Reading a minibinder interface on ChrB

The target is ChrB, a chromate resistance protein from Gammaproteobacteria, or possibly one domain of it. Its site is a helical face bordered by loops and strands, where an aromatic ring sits among basic side chains.

Target: MNWLVLILSLPTENATVRQRAWRSVKAAGAAALRDGVYVLPAAAERRAVLEAVAADVTGGGGVAHLLIAQTTDEAPYQALFDRSRDYTELLADATQLRESLSDTTPSEALKRTRKLRKAFESIAAIDFFPGEARRQAEDTLAELEMACARLQAPDEPGFVAGTIQRLRTADYQGRLWATRQRPWVDRLASAWL

Starting 63-residue minibinder: SSLDEIAKEFLKAIDKAIKNGDKNFVFDKDGLSKEELAELIEFLADTLSKEEFKIAMKALFGN

Computed backbone of the complex, before any changes:
Amino acid sequence: MNWLVLILSLPTENATVRQRAWRSVKAAGAAALRDGVYVLPAAAERRAVLEAVAADVTGGGGVAHLLIAQTTDEAPYQALFDRSRDYTELLADATQLRESLSDTTPSEALKRTRKLRKAFESIAAIDFFPGEARRQAEDTLAELEMACARLQAPDEPGFVAGTIQRLRTADYQGRLWATRQRPWVDRLASAWL
Amino acid sequence: SSLDEIAKEFLKAIDKAIKNGDKNFVFDKDGLSKEELAELIEFLADTLSKEEFKIAMKALFGN
């Protein structure tokens, strides 16, 4: 398969351009190989994003190289995009809410369920190699959404218990937390308190 | 102030500290939540050289 490789070099004093470029590449789901070097599985929309970042960096006085490359071993690069930890955390949160529904108001259950759906969509948007973890998280979330919908309108005319149009939010929030390649960062941030 | 503004100010401060040889540079992180601090550290890890990152971590967490 083809990979996009973006190589950026910016002087430290170009803080605005650096920060903007970083947000753009992380929002696209890119993985950092080292300082200023990002990889992403090739697709037309992803290439367009990285071309825009390269132009922004060059316009800000930096250097940008965008390469299309193939590897002899795909496994190490695909592993950089493993979202299993994020799906596992989401699954745990969904399971906890599902188990506490009897003690949760319908309004609060709906609010928390919608937040979990948005989180799932954000992880899925940058999950380029989906597998079992995604399927399990989606199945659990779908079950939670159905249970939550029963709480909202159990007596509504025309409502059939256990039958519901799935609440589909196409809304994607670009600030996904699956960008944490380095789990030690969360431990360090927590420890300083 | 927003995390984006804090990150920009920190980069400017790091650049100044490097140019002046200020090994004892300290950056005030007290206004950041745990989530904001984690995001800042990830930004620094992705964008700074190894040597710049060491300076940044010392500035945030000290000795």
């Amino acid at each position: 398969m083809n990979w996009l490789v973006l190589i950026l070099s910016l002087p430290t004093e170009n803080a605005t351009v650096r920060q903007r470029a970083w947000r753009s590449v992380k929002a696209a789901g890119a993985a950092a190989l080292r300082d200023g070097v990002y990889v992403l599985p090739a697709a037309a929309e992803r290439r367009a994003v990285l071309e825009a970042v390269a132009a922004d960096v060059t316009g800000g006085g930096g250097v940008a190289h965008l390469l299309i490359a193939q590897t002899t071993d795909e496994a190490p690069y695909q592993a950089l995009f493993d979202r299993s930890r994020d799906y596992t955390e989401l699954l745990a949160d969904a399971t906890q809410l599902r188990e506490s529904l009897s003690d949760t108001t319908p309004s609060e259950a709906l609010k928390r369920t919608r937040k979990l759906r948005k989180a799932f969509e954000s992880i899925a948007a940058i999950d380029f190699f989906p597998g079992e973890a995604r399927r399990q998280a989606e199945d659990t979330l779908a079950e939670l959404e159905m249970a939550c919908a029963r709480l909202q309108a159990p007596d509504e005319p025309g409502f059939v218990a256990g039958t519901i149009q799935r609440l589909r939010t196409a809304d994607y929030q670009g600030r996904l937390w699956a960008t944490r390649q380095r789990p030690w960062v969360d431990r360090l941030a927590s420890a300083w308190l | 102030s927003s995390l984006d503004e804090i990150a920009k100010e920190f980069l400017k401060a790091i650049d100044k500290a490097i140019k002046n040889g200020d090994k004892n540079f300290v950056f005030d992180k007290d206004g950041l939540s745990k989530e904001e601090l984690a995001e800042l550290i990830e930004f620094l890890a992705d964008t700074l050289s190894k040597e710049e990152f060491k300076i940044a971590m010392k500035a945030l967490f000290g000795n």

The binder's first two helices meet target R18, Q19, W22, R23 and K26, with further contacts from target R180 to L193. Substitutions always refer to the binder. All structures and binding effects here are computational predictions that await experimental testing.

The first candidate, S49P, changes a loop serine that grazes target D35. It is superior by the score and is kept. Proline makes the same marginal contact, and binder E42 loses its salt bridge to target R182, so the gain may come from a stiffer loop.

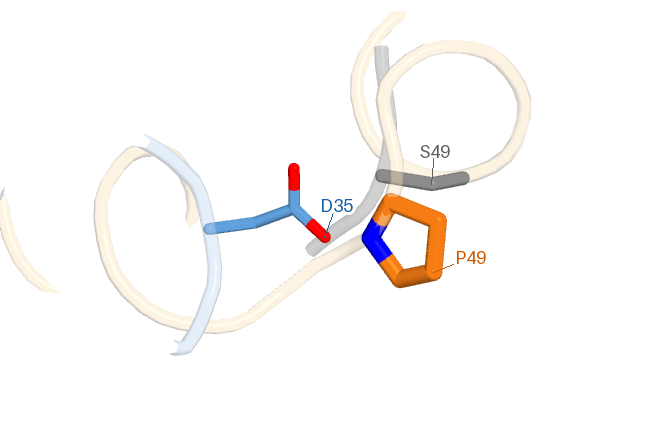
S49P near target D35, with the old side chain gray, the new one orange and target residues blue. These views use one predicted model apiece and draw its polar contacts as dashes; some don't hold up in repeat predictions, and the text doesn't count them.

Next come F43L, D46Q and P49K. F43 rests against target R18, Q19 and W22, while P49 skims target D35. D46 hydrogen-bonds to target W22, touches A32, pairs with K26 and bonds backbone to backbone with G36. By the model, this candidate is far less likely to bind. It has no reliable placement; losing the ring or the charge could be responsible.

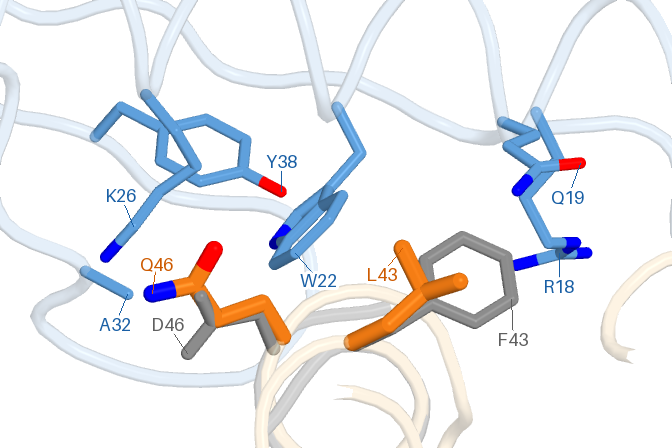
D46Q and F43L overlaid on the earlier pose, around target R18, Q19, W22 and K26.

D4N and K19I replace an aspartate that hydrogen-bonds to target Q19 and pairs with R23, and a lysine that brushes target E13. The score is far inferior, and the model cannot settle on a pose. Asparagine cannot form a salt bridge, a plausible cause, though K19I may contribute.

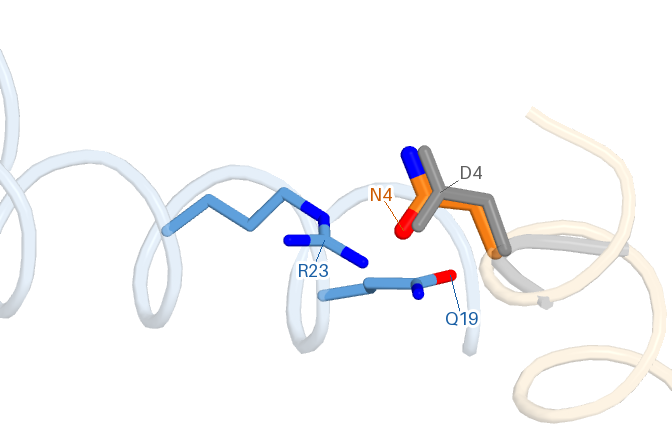
D4N overlaid on the earlier pose, beside target Q19 and R23.

K8V changes a lysine lying against target A15, T16 and Q19, and E35D a glutamate with no persistent contact. The pair is more likely to bind, by the model, and both carry forward. Valine keeps the same neighbors, perhaps suiting them better without a charge, while binder D35 gains a backbone-mediated hydrogen bond to target R180. Either could account for the gain.

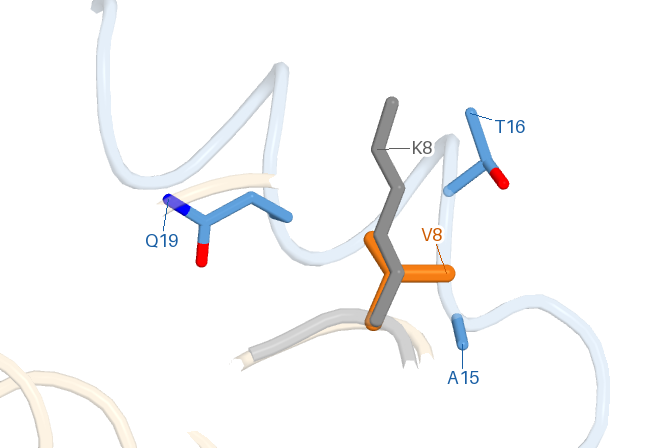
K8V beside target A15, T16 and Q19, with the old binder overlaid on the new pose.

L37F and E39D alter two helix 2 residues: L37 contacts target A189 and W192, and E39 touches W22 and pairs with R23. This candidate is inferior by the score. Aspartate preserves the glutamate's contacts but phenylalanine loses the leucine's, which suggests the ring fits poorly.

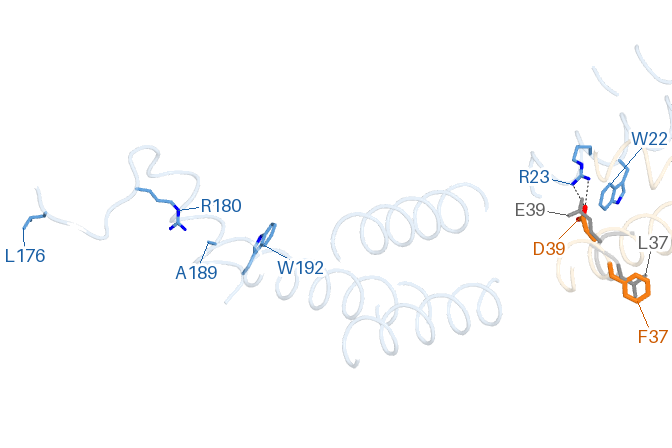
E39D and L37F, with target W22, R23, A189 and W192.

E52L removes a helix 3 glutamate that hydrogen-bonds to target T12. Alone, it leaves the design far less likely to bind, by the model, and without a dependable pose. Leucine cannot make that bond, which may explain the loss.

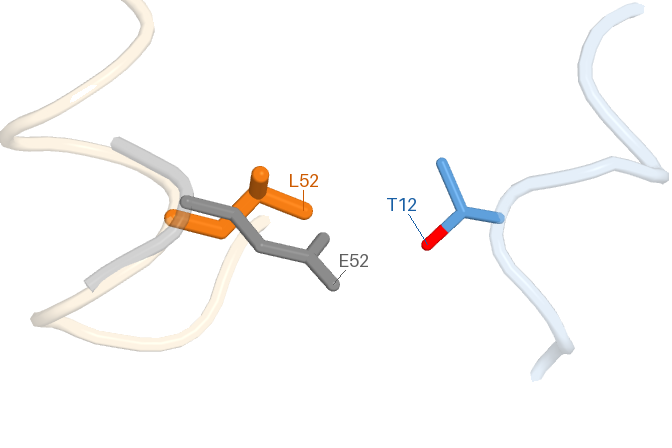
E52L overlaid on the earlier pose, near target T12.

F43I and D46E revisit the ring against target R18, Q19 and W22 and the aspartate bonded to W22, K26, G36 and, in this model, R182. The result is far inferior by the score. Glutamate retains all those bonds except the one to R182, and isoleucine no longer reaches R18. Charge alone apparently does not suffice, so shape probably matters at one or both positions.

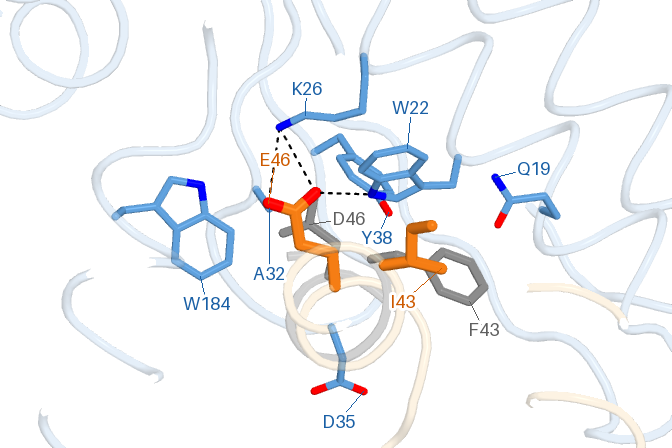
D46E and F43I among target Q19, W22, K26, A32 and Y38.

K58R exchanges a helix 3 lysine that has no lasting target contact. The score is essentially unchanged, and lysine stays. Arginine keeps the charge and finds no partner either.

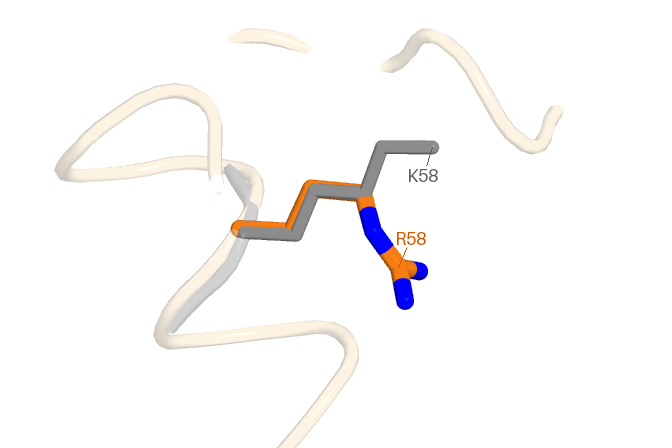
K58R, with no target residue close enough to draw.

V8I enlarges the valine against target A15, T16 and Q19. The model rates binding about equally likely, so valine remains. Isoleucine touches the same residues, and its extra carbon seems to add nothing.

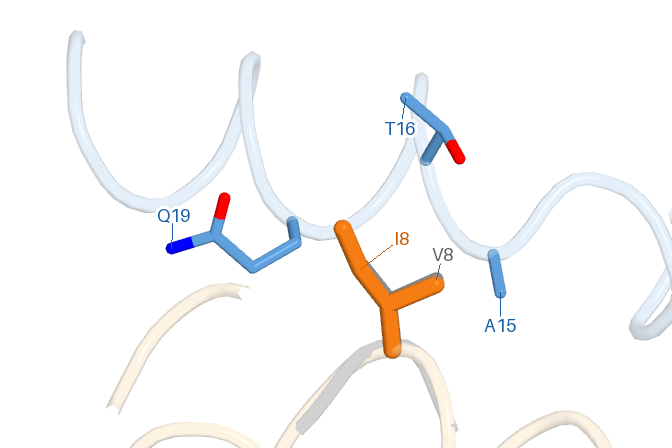
V8I beside target A15, T16 and Q19.

The next candidate combines A7M, I41V and A45R. A7 only just reaches target Q19, I41 lies against W184, V185 and L188, and A45 touches R182. It is superior by the score and becomes the best design so far. The pose shifts: methionine lies against target Q19 and W22, valine loses steady contact, and arginine just grazes target D35. Binder K12 now touches target A15, and binder D15 hydrogen-bonds to target T12 and escapes the like charge of E13. Closer engagement by helix 1 may outweigh the contacts lost near the target's C-terminus, but no single substitution can be credited.

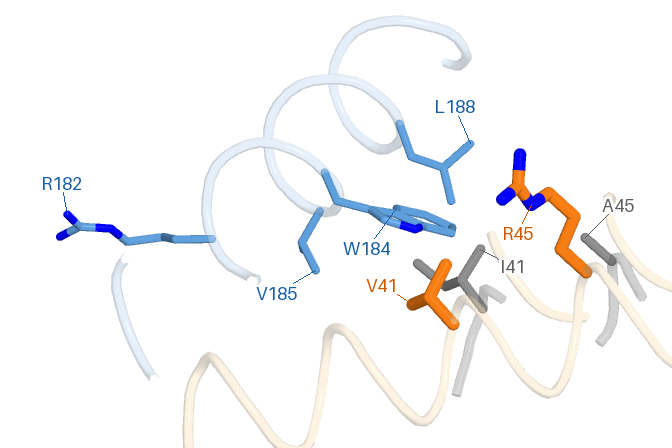
I41V and A45R, with target R182, W184, V185 and L188.

D46Q and T47Y change the aspartate held by target W22, K26 and G36, and a threonine that touches W22 and bonds to R18 through a backbone group. Predicted binding becomes far less likely, with no trustworthy pose. Lost charge, crowding by tyrosine, or both could be the cause.

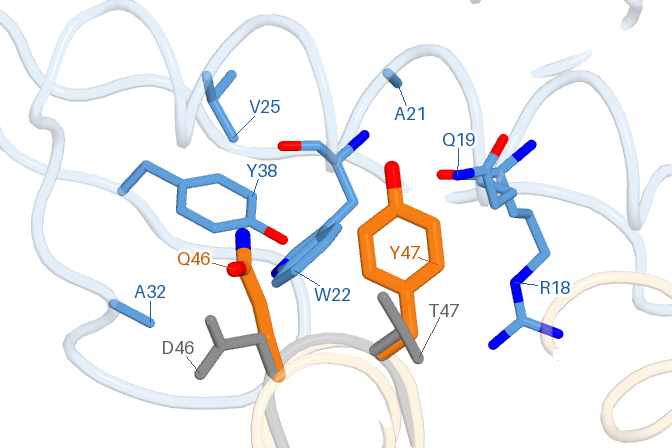
D46Q and T47Y overlaid on the earlier pose, around target R18, W22 and A32.

K12W, R45Y and N63W put aromatics in place of a lysine touching target A15, an arginine skimming target D35 and a terminal asparagine with no regular contact. By the score, the candidate is far inferior. The model cannot place it convincingly, and the few original contacts do not explain why.

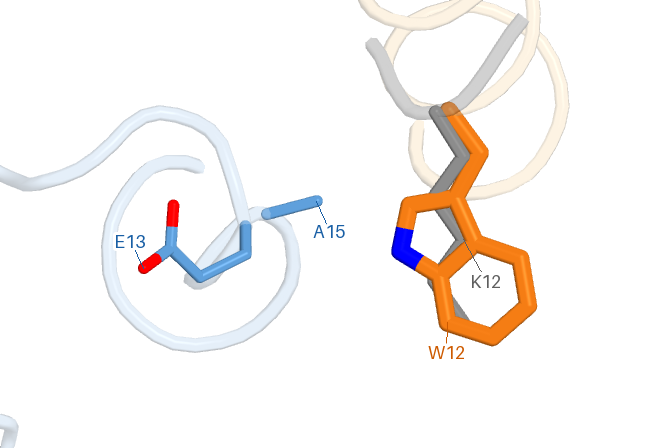
K12W overlaid on the earlier pose, near target E13 and A15.

M7F replaces the methionine against target Q19 and W22. The model finds this less likely to bind. Phenylalanine touches both residues too, so methionine's flexibility may simply give a better fit.

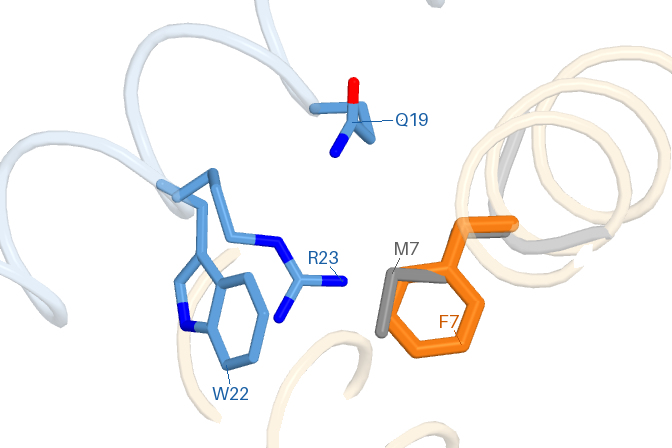
M7F beside target Q19, W22 and R23.

K12R, D46L and L48M change the lysine on target A15, the aspartate bonded to W22, K26 and G36, and a loop leucine at the fringe of target R18 and D35. The score is far inferior. In a shifted pose, arginine hydrogen-bonds to target T16, methionine grazes R18, and leucine touches W22 and W184. All the aspartate's polar bonds are gone, as is binder D15's bond to target T12, and those losses probably dominate.

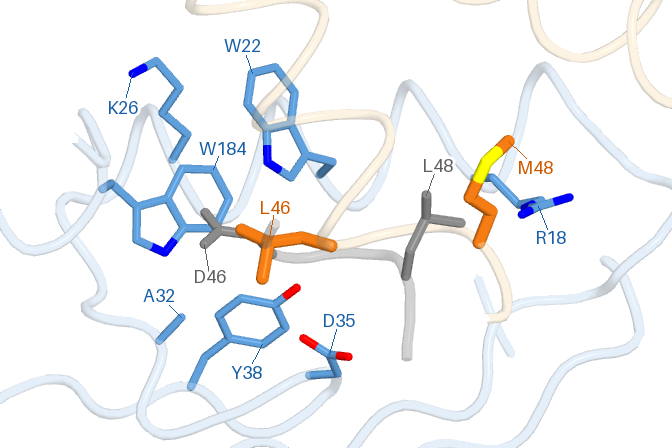
D46L and L48M among target R18, W22, K26, D35 and W184.

D30S and R45M replace a loop aspartate with no stable contact and the arginine brushing target D35. The candidate is about level by the score and is not kept. Serine finds no partner, and methionine reaches target W184 without evident benefit, suggesting that arginine is dispensable here.

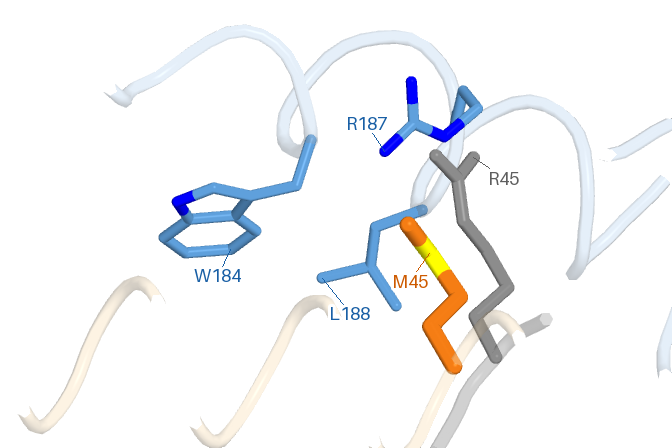
R45M near target W184, R187 and L188.

The best design overall carries A7M, K8V, E35D, I41V, A45R and S49P. By the model, it is far more likely to bind than the start, and its interface is confidently predicted.

Final design: SSLDEIMVEFLKAIDKAIKNGDKNFVFDKDGLSKDELAELVEFLRDTLPKEEFKIAMKALFGN

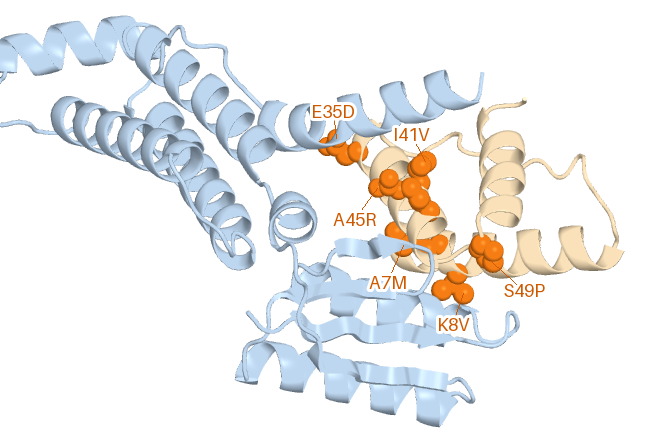
The final complex, with the target pale blue, the binder pale orange and side chains that differ from the start as orange spheres.

The predictions favor a binder that surrounds target W22 and the neighboring helix face: flexible methionine at 7, valine or isoleucine at 8, leucine at 11, phenylalanine at 43 and threonine at 47. Around these, acidic binder residues meet basic partners, D4 and E39 pairing with target R23, and E42 and D46 with K26, while binder D15 hydrogen-bonds to target T12. Aspartate looks especially suited to 46, since every candidate replacing it scores far lower, although each also carries other substitutions.

The predictions argue against phenylalanine at 7 and leucine at 52, even though E52 is outside the final interface. With less certainty, they discourage neutralizing D4, shrinking F43, or adding aromatics at 12, 37, 45, 47 and 63. Contacts near the target's C-terminus appear optional, since the best design does without them.